Side-chain changes in a minibinder against a Pseudomonas DUF3077 protein

The target was a DUF3077 domain-containing protein from Pseudomonas.

Target sequence: MNRLPSTETAAVPFTDGLFSVCPGADVSDALEHASNILGCMHELTITVSESERPGVEVFAIQYLNEMAKALVDSAVQGMLARGRGR

Starting minibinder sequence: GLTAEERRRTRRLLRAVIAGLKEAYEAEGGDLPAALDRLIEELEEAPEDEDDRRARLYLAAAMARAFFPDSERAREALEELRRNPPPDDLFEIV

Structure prediction before any mutation:
Amino acid sequence: MNRLPSTETAAVPFTDGLFSVCPGADVSDALEHASNILGCMHELTITVSESERPGVEVFAIQYLNEMAKALVDSAVQGMLARGRGR
Amino acid sequence: GLTAEERRRTRRLLRAVIAGLKEAYEAEGGDLPAALDRLIEELEEAPEDEDDRRARLYLAAAMARAFFPDSERAREALEELRRNPPPDDLFEIV
């Protein structure tokens, strides 16, 4: 075997199918992006916890969560699909 | 994987969009749908830094479309972004 092919993302629709994670990307890239989005969400939750009035940060956290979850699901589905393709 | 520079750009992007949304939210008296429409319009009117602006516009329009399906401004922005997407995107508009 020369080099094992990388595991690729699966298409994962989110937000009622309006958006999708692109298939065929490197799973590790998708997971790194998800990790970065989760870091941004963490900053926003700190801001919310320090605020007397929650504002747009909660709304943004909600959408960022959809993005990060879709990336993780895409990576998991890609790894499962690779295993099944045997 | 993501380079350190790509991670910093993503964080700057998100912070800029949220800051702009906060300003629009206050300007619109706490009306979130109106604030998102205002932010989208502002991003469409500033053509400089085209790639960065498109990425910000994408995020603002995506949030608006996700939570306010009747936003015509968000729908129109996403139609244009589908034809001319921001670079280096793990996401697509269906």

All structures and effects on binding described here came from computer prediction, not from laboratory measurement.

Grafting Y58W onto the starting design was predicted to improve its grip on the target. Tyr58, in the binder's third helix, had only grazed Phe19 on a strand of the target, whereas tryptophan lay against that ring. The larger indole probably bridged a gap and buried more nonpolar surface. The binder's Val94 also gained contact with the target's Ser20. Y58W was carried forward.

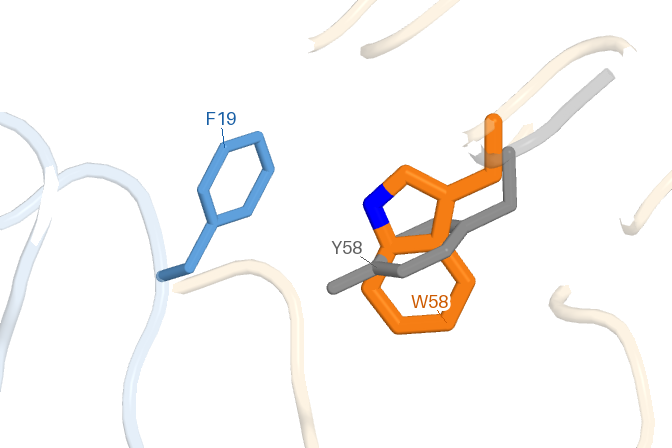
Y58W beside the target's Phe19, with the old side chain in gray, the new one in orange and the target in blue. Each close-up shows one of several predicted models, with close polar atoms joined by dashes; the text follows the consensus of the predictions, so the two can differ.

Scoring A62K on the design carrying Trp58 suggested far poorer binding. Ala62, one turn further along the same helix, sat against the target's Phe19 and Tyr63. Lysine still touched both and the binder's Arg65 now reached Phe19, but Trp58 lost its contact with that ring. A long, charged side chain was probably hard to accommodate between these aromatic residues and may have crowded out the tryptophan. The change was dropped.

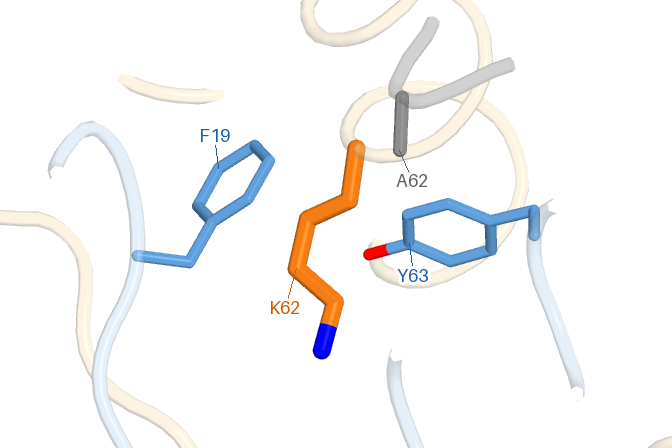
A62K with the target's Phe19 and Tyr63.

In the computational screen, A62S was predicted to strengthen binding. Serine kept alanine's contacts with the target's Phe19 and Tyr63 and added a hydrogen bond to Tyr63. Elsewhere, the binder's Thr10 and Leu14 met the target's Asn36 and its Gly1 made a backbone hydrogen bond with Ser28, while its Leu2 and Ile18 left His33 and Ala60, respectively. Taken with the lysine result, this suggested that the site had little room but welcomed a small polar group with a partner in reach. A62S was kept.

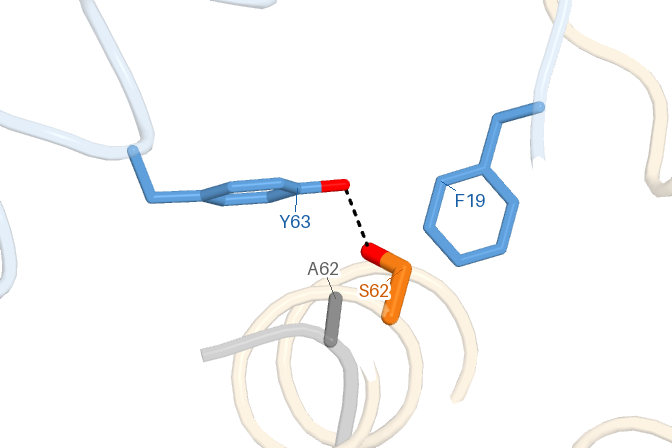
A62S with the target's Phe19 and Tyr63.

The T10E variant was set against the best design so far, and its predicted binding was superior. Thr10, in the binder's first helix, had simply rested against the target's Asn36. Glutamate touched both Asn36 and His33 and formed hydrogen bonds with each. A carboxylate is a good acceptor for amide and imidazole donors, which probably explained the gain. The binder's Leu2 also regained His33, although its Phe91 lost touch with that residue. T10E was retained, so the next step began from Y58W+A62S+T10E.

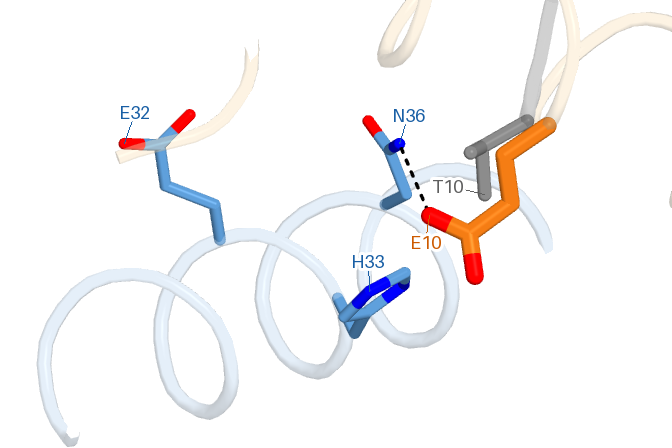
T10E with the target's Glu32, His33 and Asn36.

The likely effect of R65K was that binding became neither stronger nor weaker. Arg65, in the binder's third helix, lay against the target's Leu18 and Phe19, while lysine reached only Phe19. Both side chains offer a hydrocarbon stem with a positive tip, and the contact with Leu18 apparently added little. Arg65 stayed.

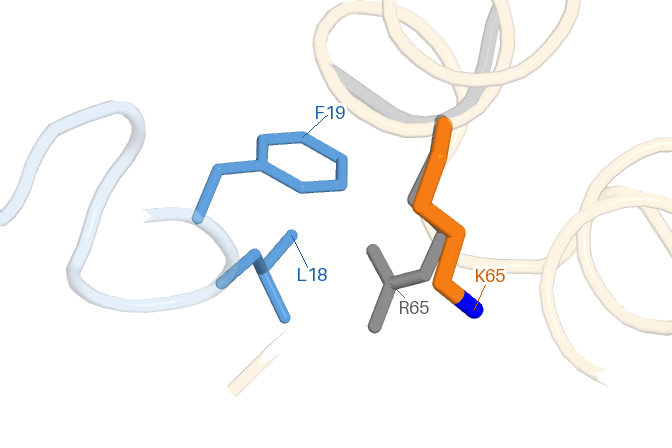
R65K with the target's Leu18 and Phe19.

Introducing E10D into the best design so far left its predicted grip about the same. Aspartate, though shorter, made the same hydrogen bonds to the target's His33 and Asn36. The binder's Arg11 lost its hydrogen bond to Asn36 and its Met63 parted from Ala60, at no evident cost. The carboxylate thus seemed to matter more than the length of the chain carrying it. Glu10 remained in place.

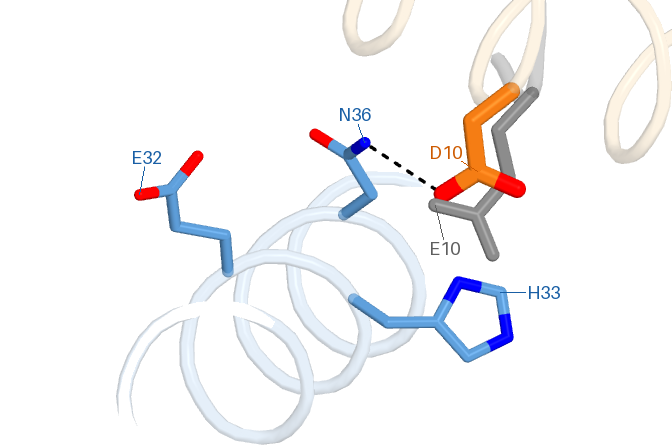
E10D with the target's Glu32, His33 and Asn36.

Scoring I93L suggested essentially unchanged binding. Ile93 belonged to the short strand near the binder's C-terminus and leaned on the target's Phe19, as did leucine. Side-chain contact with the target's Ser20 passed from the binder's Glu92 to its Val94. The two isomers are equally large and similarly hydrophobic, and the site appeared indifferent to where they branched. The change was not adopted.

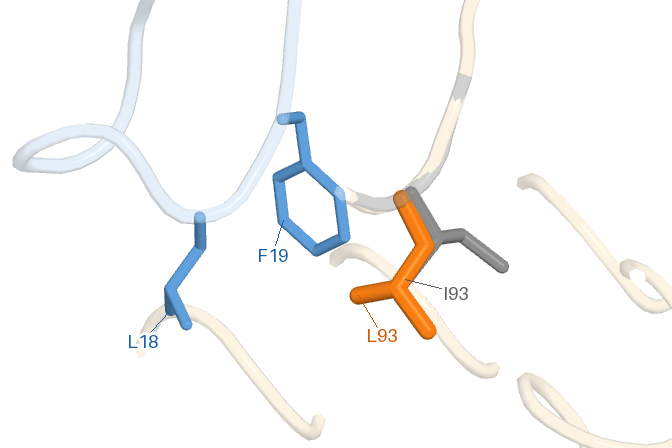
I93L with the target's Leu18 and Phe19.

In the screen, E92D was predicted to leave binding about where it was. Glu92, in the same binder strand, made a backbone-to-backbone hydrogen bond with the target's Ser20 and also lay against Ser20 and Cys22. Aspartate gave up the close fit against Ser20 but preserved the hydrogen bond and the Cys22 contact. Because the strand pairing survived, the shorter side chain was presumably enough. The design kept Glu92.

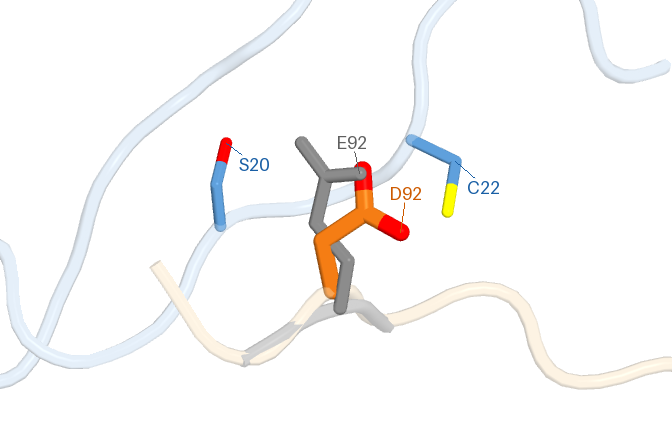
E92D with the target's Ser20 and Cys22.

When the L59K variant was compared with the best design so far, its computed binding was inferior. Leu59, in the binder's third helix, nestled against Tyr63 and Met67 on a helix of the target. Lysine only brushed Tyr63 and lost Met67, and the binder's Leu14 and Met63 came away from the target's Asn36 and Ala60, respectively. A flexible, charged side chain was probably a poor substitute for a compact hydrophobic one on this nonpolar patch. L59K was discarded.

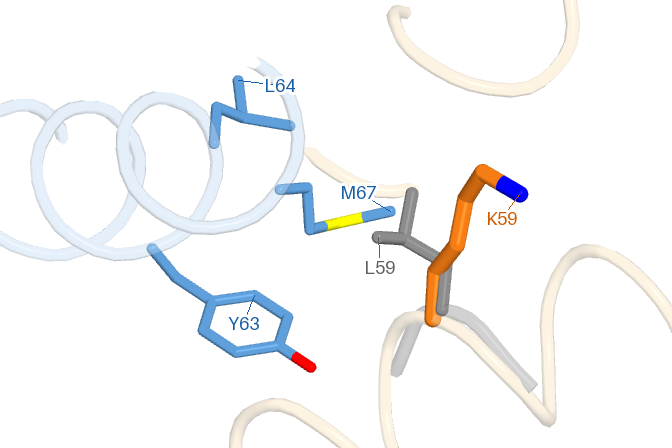
L59K with the target's Tyr63, Leu64 and Met67.

The expected effect of F91N was that binding became much weaker. Phe91, in the binder's strand, filled a hydrophobic pocket formed by the target's Phe14, Val21, Met67 and Leu71. Asparagine found no lasting contact with the target at all. The neighboring residues rearranged, with the binder's Leu90 meeting Met67 and its Ile93 making a backbone hydrogen bond with Cys22, while its Leu59 lost both Tyr63 and Met67. The ring appeared to be an anchor that a small polar amide could not replace, and Phe91 was kept.

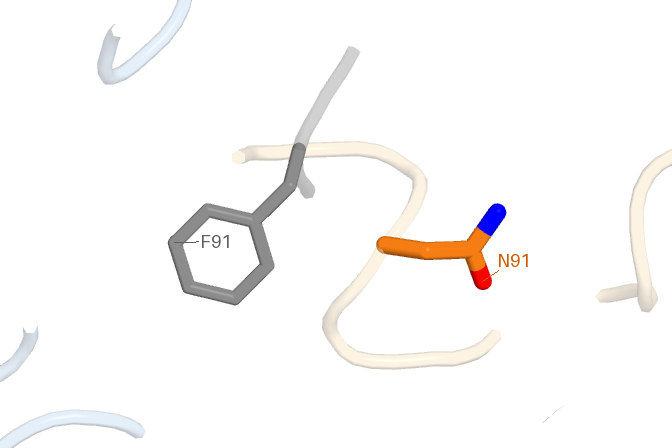
F91N, with the old binder laid onto the new pose and no target residue near enough to be drawn.

Grafting F67M onto the best design so far made no real difference to its modelled grip. Phe67, at the end of the binder's third helix, touched the target's Phe59, Gln62 and Tyr63. Methionine held only Phe59, and the binder's Tyr25 also lost the target's Gly55. Hydrophobic contact with Phe59 may have been all this position needed to supply. The change was not carried forward.

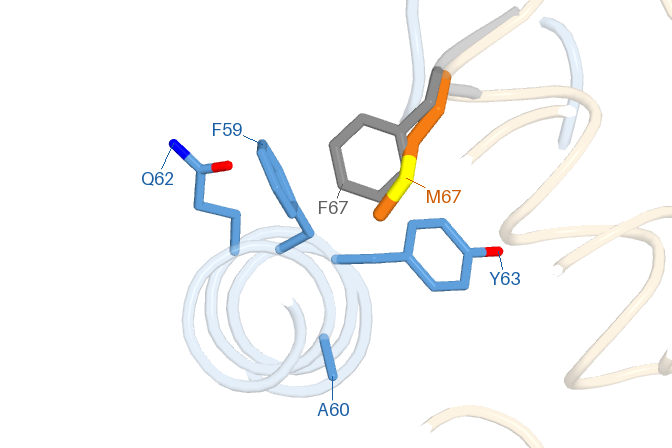
F67M with the target's Phe59, Ala60, Gln62 and Tyr63.

Scoring E92Q pointed to binding much like that of the best design so far. Glutamine reproduced glutamate's backbone hydrogen bond with the target's Ser20 and its contacts with Ser20 and Cys22. Since this change removed the charge while preserving the shape, the negative charge at binder position 92 seemed dispensable. Glu92 stayed.

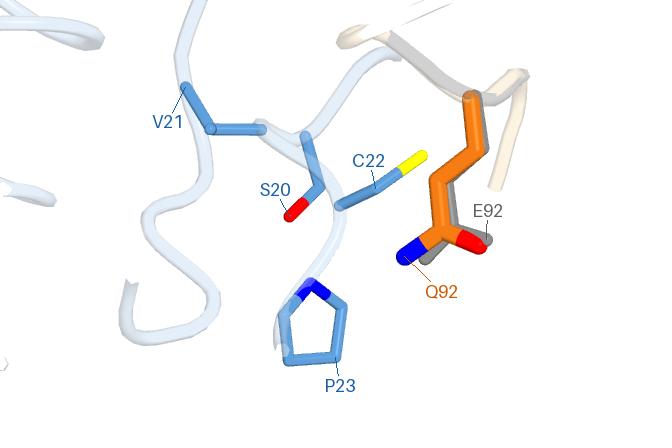
E92Q with the target's Ser20, Val21, Cys22 and Pro23.

In the screen, F67L was predicted to leave binding roughly unchanged. Like methionine, leucine retained the target's Phe59 but not Gln62 or Tyr63. The binder's Arg11 also lost its hydrogen bond to Asn36, and its Leu59 slipped off Tyr63. The contacts alone did not explain why these losses cost so little, but both substitutions implied that an aromatic ring was optional here. Phe67 was left as it was.

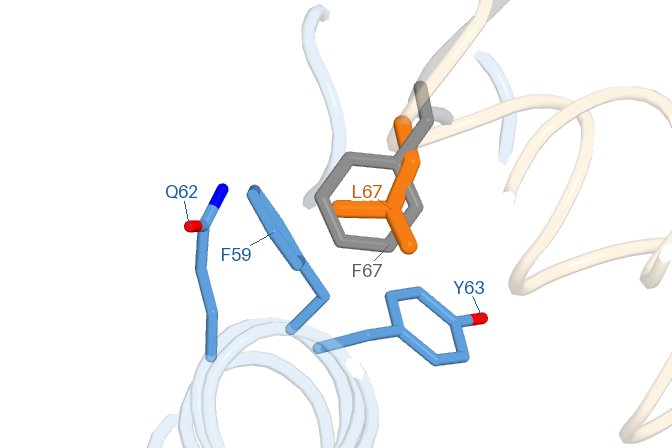
F67L with the target's Phe59, Gln62 and Tyr63.

The L2R variant was set against the best design so far, and their predicted binding was about equal. Leu2, in the binder's N-terminal loop, lay along the target's Asp29, Glu32 and His33 and made a backbone hydrogen bond to Glu32. Arginine kept none of these and instead made a backbone hydrogen bond to Asp29, which the binder's Gly1 gave up. It formed no salt bridge despite the acidic neighbors, and the binder's Glu10 and Arg11 lost some of their hold on Asn36. This end of the chain probably had several comparable ways to settle. L2R was set aside.

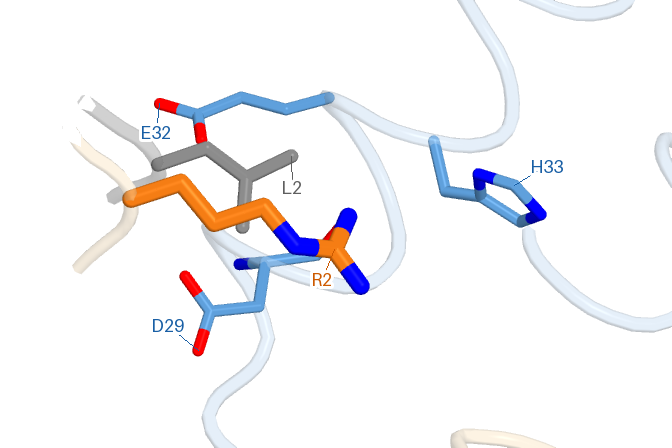
L2R with the target's Asp29, Glu32 and His33.

The likely effect of L90P was little or no shift in binding. Leu90, in the loop just before the binder's strand, formed a backbone-to-backbone hydrogen bond with the target's Cys22 and touched Ala30, His33 and Leu71. Proline kept the hydrogen bond, which it could accept through its carbonyl, and stayed against His33. Its rigid ring may have steadied the loop enough to offset losing Ala30 and Leu71. Leu90 was retained.

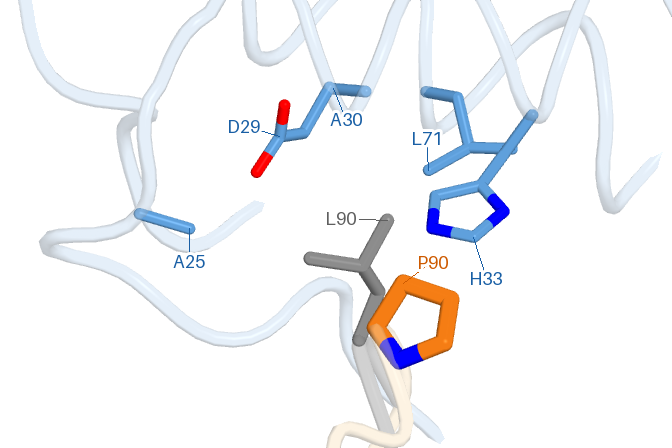
L90P with the target's Ala25, Asp29, Ala30, His33 and Leu71.

Placing E92A in the best design so far was predicted to loosen its grip. Alanine lost the backbone hydrogen bond with the target's Ser20 and only skimmed Cys22. The binder's Ile93 now paired with Cys22 and touched Ala25, suggesting that the strand had slid, and its Leu59 left Tyr63 and Met67. Glutamate, aspartate and glutamine had all preserved the Ser20 pairing, so a polar side chain larger than a methyl group may have helped keep the strand in place. The change was rejected.

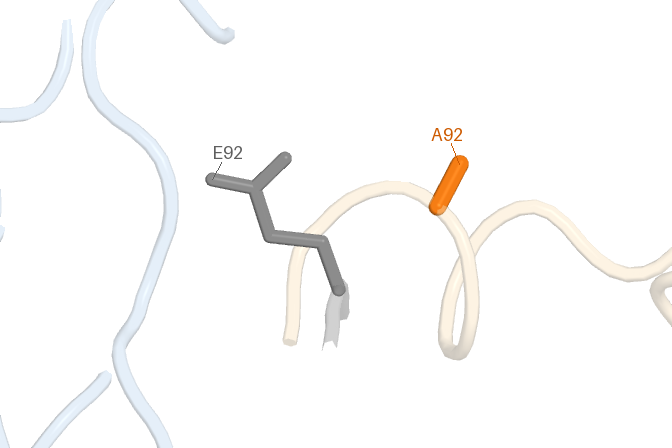
E92A, with the old binder superimposed on the new pose and no target residue close enough to be drawn.

The best design overall was Y58W+A62S+T10E. It was predicted to bind far better than the starting design, and its interface was modelled with confidence.

Final sequence: GLTAEERRRERRLLRAVIAGLKEAYEAEGGDLPAALDRLIEELEEAPEDEDDRRARLWLAASMARAFFPDSERAREALEELRRNPPPDDLFEIV

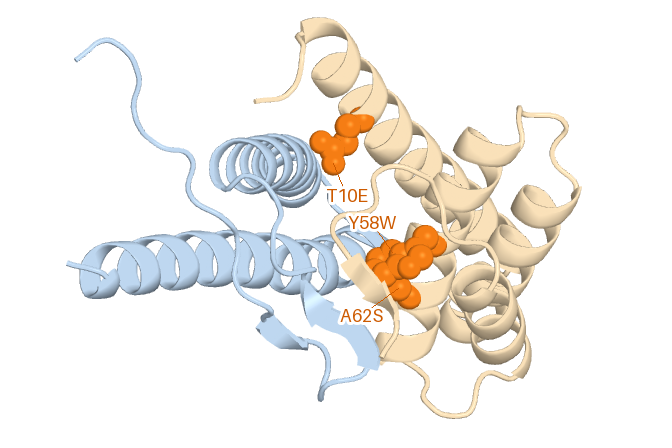
The whole final complex, with the target in pale blue, the binder in pale orange and the side chains that differ from the start as orange spheres.

For this target, the predictions favored a hydrophobic core supported by well-placed hydrogen bonds. The binder's Phe91 filled the pocket of Phe14, Val21, Met67 and Leu71, its Leu59 covered Tyr63 and Met67, and a large aromatic residue at its position 58 reached Phe19. Binder position 62 did best with a small hydroxyl side chain bonded to Tyr63, and position 10 with either acidic residue facing His33 and Asn36. The binder's C-terminal segment paired through its backbone with the target's Leu18, Ser20 and Cys22, with glutamate, aspartate or glutamine serving equally at position 92.

Binder positions 2, 65, 67, 90 and 93 tolerated the substitutions tried without any predicted gain. The predictions argued against lysine at positions 59 and 62, a small polar residue in place of Phe91, and trimming position 92 to alanine.